Scientist: The target is a YbaB/EbfC family nucleoid-associated protein from Bacteroidota.

Target sequence: MTIAAVKKATNGKSVTPSMETKKDEQVVKENPILSLEKRIQKVQNLGIVIEKWKKLNDAKQNLSEFQLGNDGLSSTITLKDASGREFKTSHNIVVSTVLESVQAVLDQKIVEVEAQINFE

Starting binder: SNLIMLAALAAIFDDPDDILQLLDYLEYEFRKIYREIADAGADADEEEEEEEREIAEFLEMIRRLIRALESGDDDTIEEAIAAALAIISSASQ

Structure prediction before any mutation:
Amino acid sequence: MTIAAVKKATNGKSVTPSMETKKDEQVVKENPILSLEKRIQKVQNLGIVIEKWKKLNDAKQNLSEFQLGNDGLSSTITLKDASGREFKTSHNIVVSTVLESVQAVLDQKIVEVEAQINFE
Amino acid sequence: SNLIMLAALAAIFDDPDDILQLLDYLEYEFRKIYREIADAGADADEEEEEEEREIAEFLEMIRRLIRALESGDDDTIEEAIAAALAIISSASQ
């Protein structure tokens, strides 16, 4: 009497619906409009990433040209906070460290953005 | 040449995440430099003491910009972006 209920539970469980998916290889027709929209979105996203990549490479080139043309010349760096307070310096250690840091961040960002460029 | 550098930084710094990445890098690098100068200690001359103060002021500015960007307030972030773009050479002024 009591054992029959357990056997019915195992017999009627959800396993049979998943095990009966005998048509997994059926031809699936994608909605052509949805497929096209996904391809257009992918192209649009790739275009944004490529534009960022171009801007970063242009910035890297410009920084290299500045460093070459600025050898032996004084340079000034200015930071201004939200309250309008200004910090300005021509100290060689500060200027060189900022320029080297900008170069390092540019190089890292270029690598990150290049990794996002996927033609698939 | 100084106009070229400003344009280059503007291309990097239009994104708050990029600006924060630069500011974090700067804070780390200048903290190391400050520690080295502070280790000169009692043997520091007047020029070295001025250098220490200038770097400490720069560090404080960097940290204030980092806090502003981390606040998440859109107006504060826009002002931090403008501050990061304000690198000016003596030739441009």

All structures and binding outcomes here are computed predictions, not laboratory measurements.

What does the binder replacement L26D do?

Colleague: It brings a large predicted loss. L26, in the binder's first helix, rests against target V98 and S101, while the variant cannot be placed reliably. Burying a charge beside valine is probably costly. The starting binder remains the parent sequence.

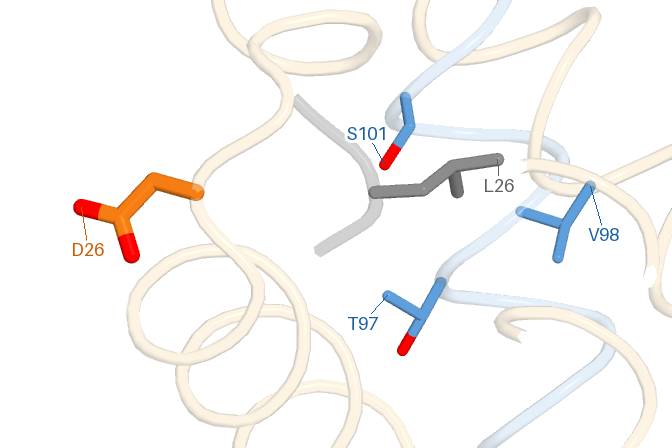
L26D is overlaid on the earlier pose near target T97, V98 and S101, with the old side chain gray, the new one orange and target residues blue. Throughout, dashed lines are the polar contacts of just the one model drawn; a bond that most other predictions lack is treated as absent in the text.

Scientist: What about A8I with E54D?

Colleague: Predicted affinity increases, and both are carried forward. In the binder's first strand, I8 reaches beyond target A59 to N62 and L63. In its second helix, D54 keeps the contact with target F87 and the hydrogen bond to T89, adding one to H91. Either replacement could be responsible.

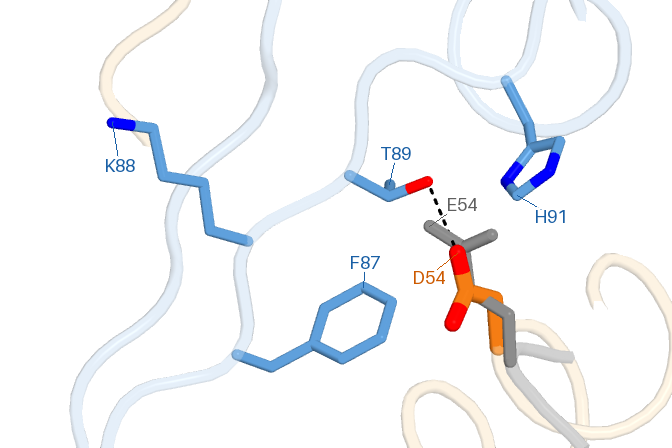
E54D is shown with target F87, T89 and H91.

Scientist: How do I55M and I87T fare?

Colleague: The modelled interface deteriorates sharply. Binder M55 meets target V94 more fully than isoleucine does. T87, in the binder's second strand, retains a backbone hydrogen bond with target T78 and adds contact with L79. These contacts don't explain the loss.

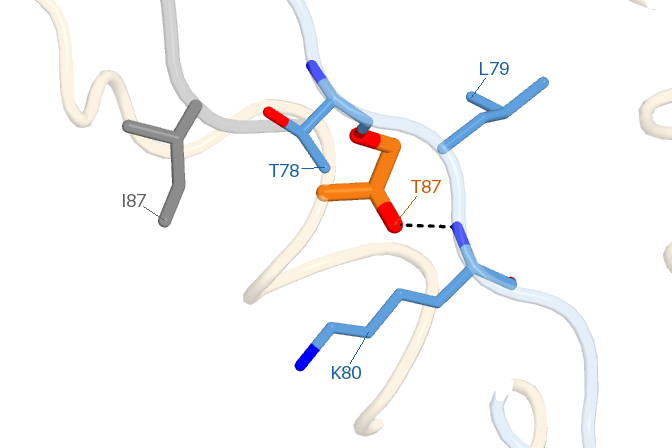
I87T appears near target T78, L79 and K80, with the old binder overlaid on the new pose.

Scientist: And M61I alone?

Colleague: That variant is predicted to bind more weakly. This second-helix position keeps target L79 but trades D81 for F87. Branched isoleucine may lack the reach and flexibility of methionine.

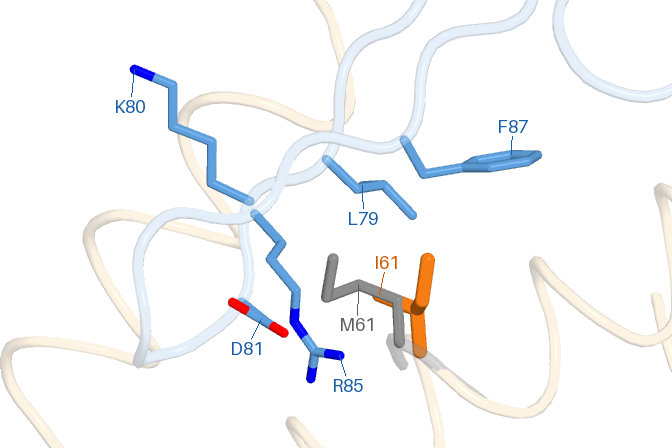
M61I is shown among target L79, D81 and F87.

Scientist: What comes of F30H with E51D?

Colleague: Predicted affinity falls steeply, and no dependable complex emerges. In the parent sequence, F30 covers target V94, T97 and V98, while E51 meets target H91 and I93. Polar histidine plausibly suits the valines poorly, but the replacements aren't separated.

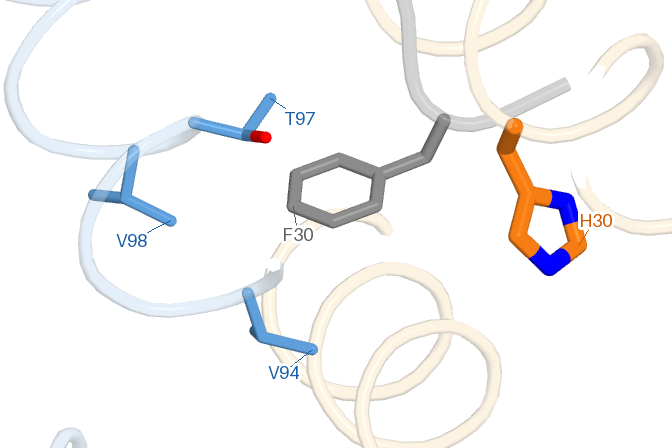
F30H is overlaid on the earlier pose beside target V94, T97 and V98.

Scientist: The next step combines L3R, I8E and A84E. What happens?

Colleague: The binder is predicted to bind more tightly, so all three enter the parent sequence. Its E8 exchanges isoleucine's packing for a hydrogen bond to target N62. Its E84 gains a backbone hydrogen bond with target K80, perhaps reinforcing the pairing of their strands. Binder position 3 has no stable contact before or after. No single replacement can take the credit.

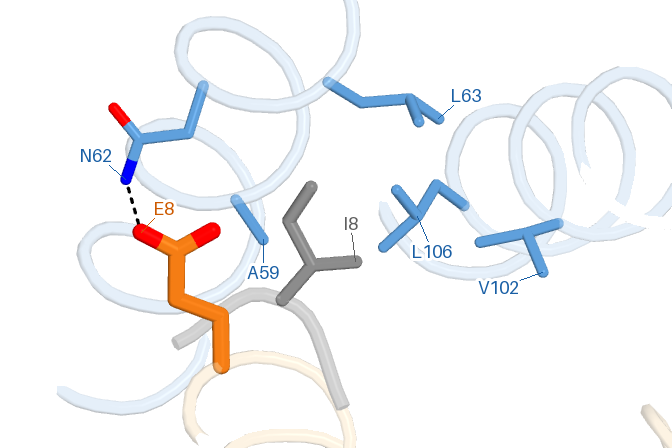
I8E is shown with target A59, N62 and L63.

Scientist: Does reversing a charge with E51K matter?

Colleague: Predicted affinity is essentially unchanged, and E51 stays. Either side chain lies against target H91 and I93, suggesting that the sign of the charge matters little here.

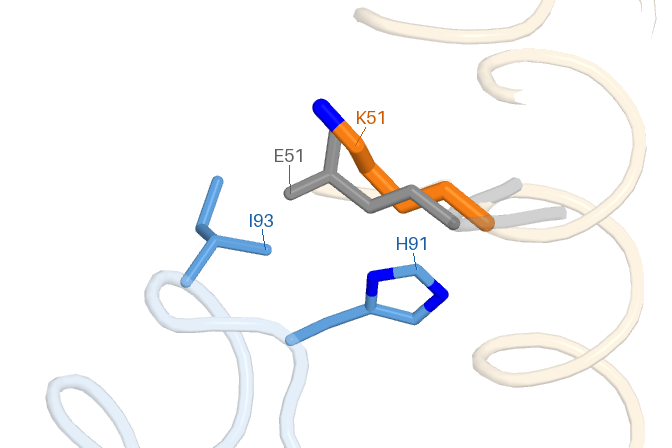
E51K appears beside target H91 and I93.

Scientist: What about I12V, L22S and E57L together?

Colleague: They give a large predicted loss, with no trustworthy placement. In the parent sequence, loop residue I12 contacts target L56, A59 and L106, binder L22 contacts target V102 and V105, and binder E57 meets target F87. Shrinking I12 and L22 probably removes nonpolar packing, though individual effects are unresolved.

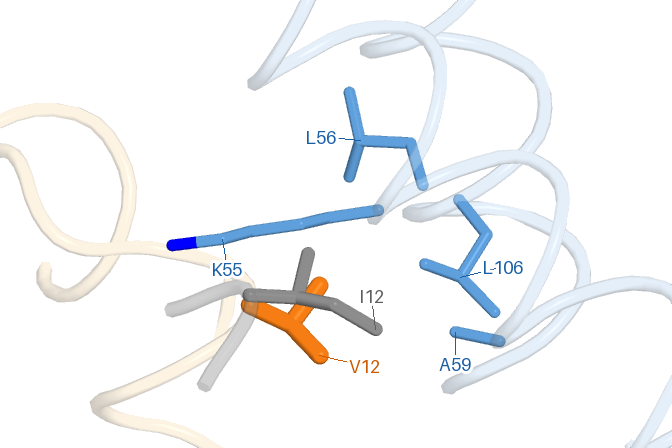
I12V is shown near target L56, A59 and L106.

Scientist: And E57L with Y25A and E29D?

Colleague: Predicted affinity decreases. Binder Y25 spreads over target S101, A104 and V105, whereas alanine only grazes that helix. Binder D29 gains a hydrogen bond to target S101, and binder L57 still meets target F87. The missing ring is a plausible cause.

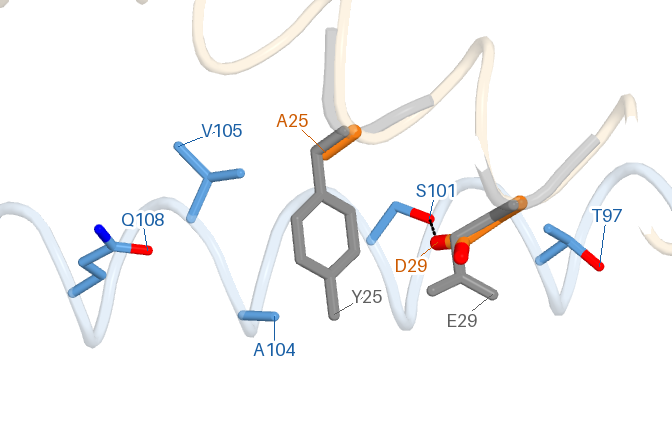
Y25A and E29D are shown along target T97, S101, A104 and V105.

Scientist: What does F58L do?

Colleague: The modelled interface improves, and L58 joins the parent sequence. From the binder's second helix, phenylalanine contacts target I77, L79, F87 and V98; leucine keeps only F87. Elsewhere, binder R3 gains target F66 and G69, and binder F13 gains target L56, although the hydrogen bonds to target N62 and K52 from binder E8 and I12 disappear. The smaller side chain may let the binder settle differently.

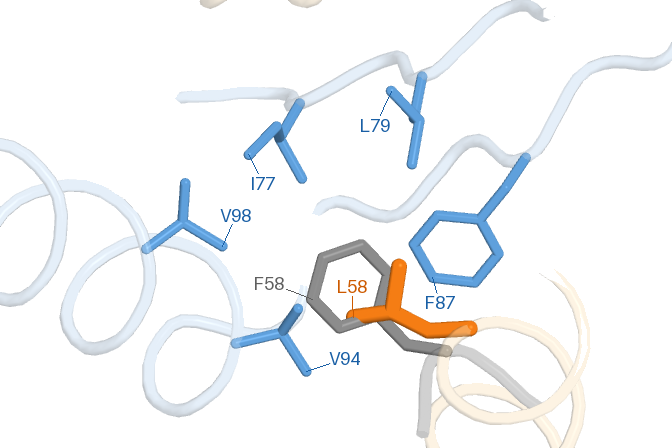
F58L appears among target I77, L79, F87 and V98.

Scientist: How about L26W with I33V?

Colleague: This pair is predicted to bind much more weakly. Binder W26 keeps target V98, reaches V102 and hydrogen-bonds to S101. Binder V33 keeps target I93 but trades T97 for H91 and V94. Contacts of the binder's first strand also rearrange, so the bulky tryptophan may be displacing it.

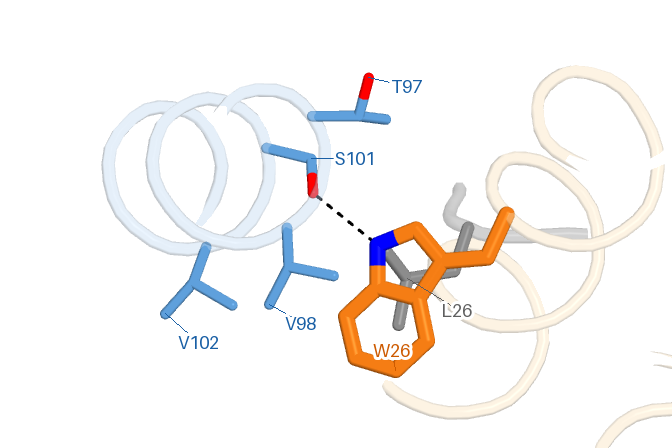
L26W is shown with target V98, S101 and V102.

Scientist: What follows from D18N, Y25F and S90N?

Colleague: Predicted affinity drops greatly. Binder D18 forms salt bridges with target K52 and K109, whereas neutral N18 only contacts and hydrogen-bonds to K109. Binder N90 loses serine's backbone hydrogen bond with target S74. F25 preserves the binder's ring contacts, making the other two replacements likelier causes.

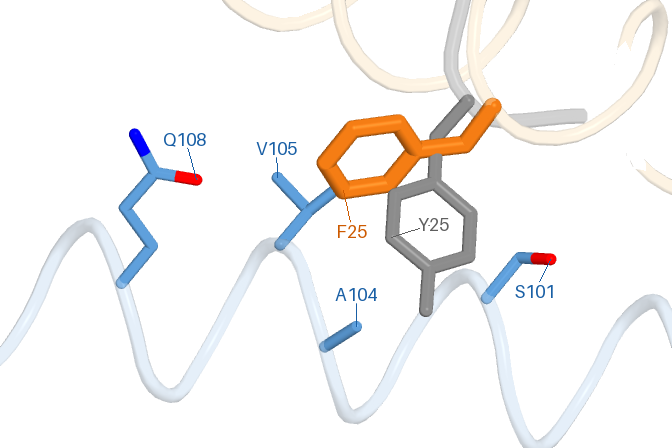
Y25F appears beside target S101, A104, V105 and Q108.

Scientist: And D24R with E79R?

Colleague: The result is a predicted loss. Binder position 24 has no persistent partner either way, and position 79, in its third helix, keeps target A82. Local contacts offer no explanation, though the pair shifts the binder's charge considerably.

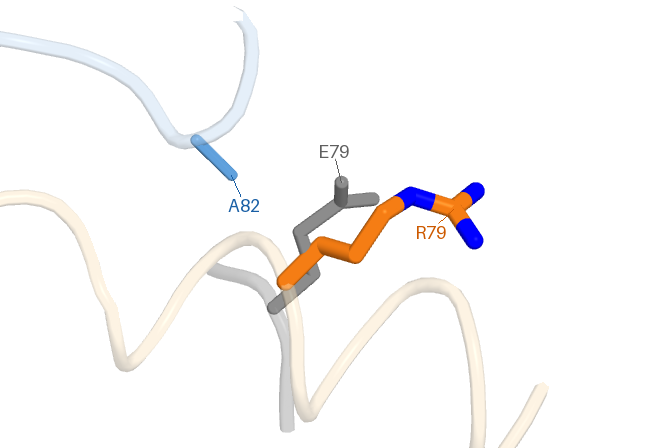
E79R is shown next to target A82.

Scientist: What happens with R3Q, F30Y and S89N?

Colleague: The modelled interface deteriorates greatly. Binder R3 hydrogen-bonds to the target backbone at E65, F66 and G69; glutamine bonds to target T78 instead. Binder N89 loses serine's hydrogen bonds to target N70 and S75. Binder Y30 retains the ring's packing and adds a bond to the backbone of target V94, so I suspect the other two replacements.

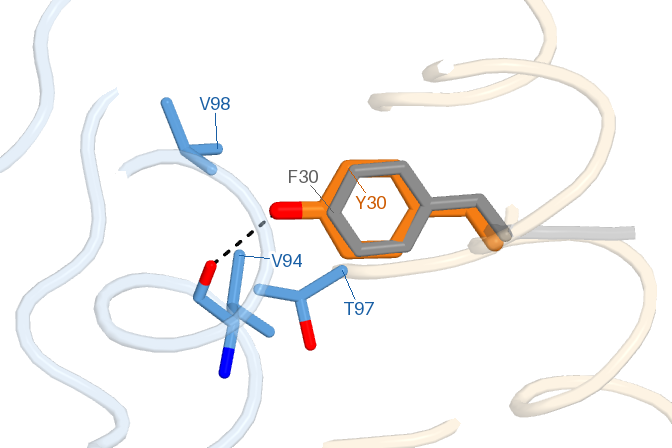
F30Y is shown against target V94, T97 and V98.

Scientist: What about I12L?

Colleague: Predicted binding stays about level, and I12 is retained. Isoleucine now only brushes target L56, A59 and L106, and leucine similarly skims L56 and V102. Such loose contact may accommodate either shape.

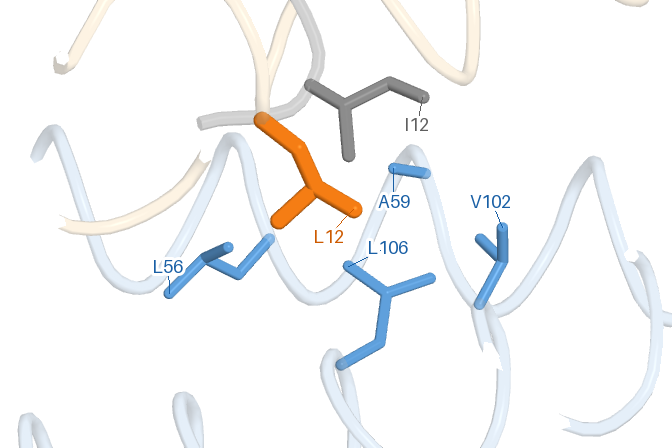
I12L appears near target L56, A59, V102 and L106.

Scientist: How does a step with E29N and L65A turn out?

Colleague: The variant is predicted to bind more weakly. Binder N29 turns a glancing contact with target S101 into a hydrogen bond, while binder A65 loses leucine's light touch on target L79. Binder L85 also loses target I77, so L65 might support nearby packing, but its effect isn't isolated.

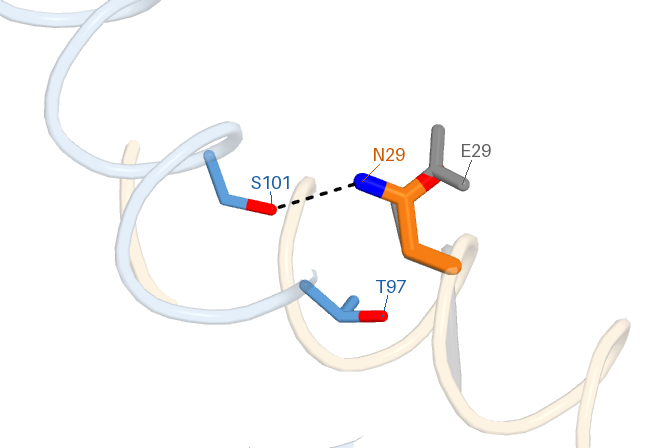
E29N is shown with target T97 and S101.

Scientist: And Y25F by itself?

Colleague: There is no appreciable predicted change, so Y25 stays. Phenylalanine keeps target S101 and V105, though not A104. The hydroxyl seems dispensable, which points to D18N, S90N or the combination in the earlier step.

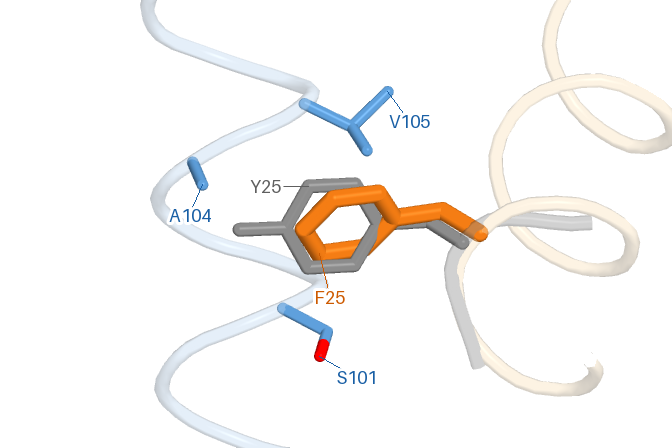
Y25F is shown facing target S101, A104 and V105.

Scientist: What does M61S do?

Colleague: It causes a large predicted loss. Methionine extends across target L79, K80 and D81, while serine merely grazes F87. Together with M61I, this suggests that the position needs a long, nonpolar side chain.

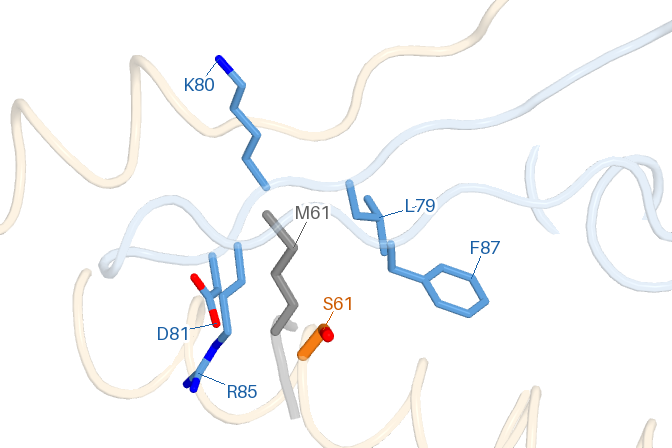
M61S appears among target L79, K80, D81 and F87.

Scientist: And E57A with E84P?

Colleague: Predicted affinity decreases sharply. Binder A57 still meets target F87, but binder P84 loses the backbone hydrogen bond with target K80. Proline lacks an amide hydrogen and restricts the backbone, so it probably disturbs strand pairing, although E57A may contribute.

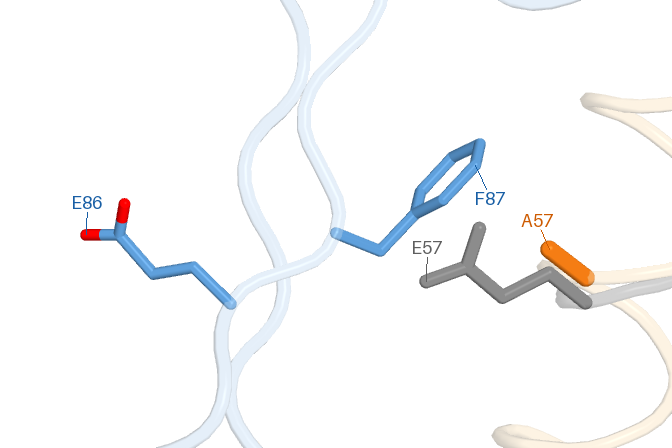
E57A is shown beside target E86 and F87.

Scientist: Which design comes out best overall?

Colleague: The parent sequence established by F58L, which is predicted to bind far more tightly than the start. Its net replacements are L3R, A8E (by way of isoleucine), E54D, F58L and A84E.

Final binder: SNRIMLAELAAIFDDPDDILQLLDYLEYEFRKIYREIADAGADADEEEEEEERDIAELLEMIRRLIRALESGDDDTIEEAIAAELAIISSASQ

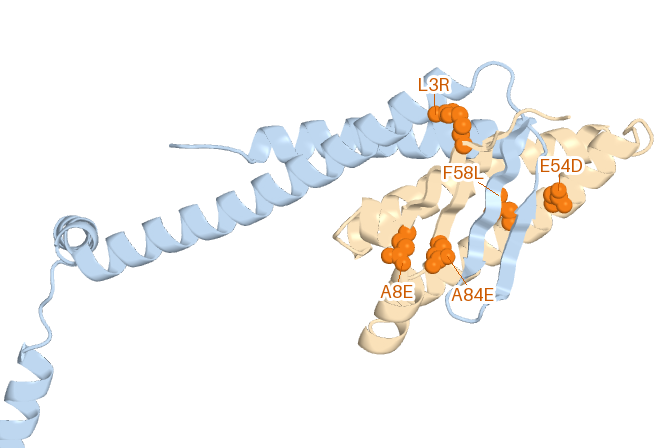
The final complex has the target in pale blue and the binder in pale orange, with side chains that differ from the start as orange spheres.

Scientist: So what does this target want from a binder?

Colleague: The predictions favor nonpolar coverage of the target helix from V94 to V105: leucines at binder positions 22 and 26, and aromatic rings at 25 and 30. Nearby, acidic binder D18 complements target K52 and K109.

Against the target's strands, they favor long, flexible methionine at binder position 61 and leucine over phenylalanine at 58, with binder D54 hydrogen-bonding to target T89 and H91. Binder E84, A86, I88 and S90 pair through their backbones with target K80, T78, T76 and S74, while binder R3 and S89 supply hydrogen bonds around target G69 and N70.

They disfavor aspartate at binder position 26 and shorter side chains at 61. Less certainly, since the evidence comes from combined replacements, they argue against tryptophan at 26, serine at 22, histidine at 30, neutralizing D18 and putting proline in the pairing strand. An added hydrogen bond or contact does not by itself ensure a predicted gain.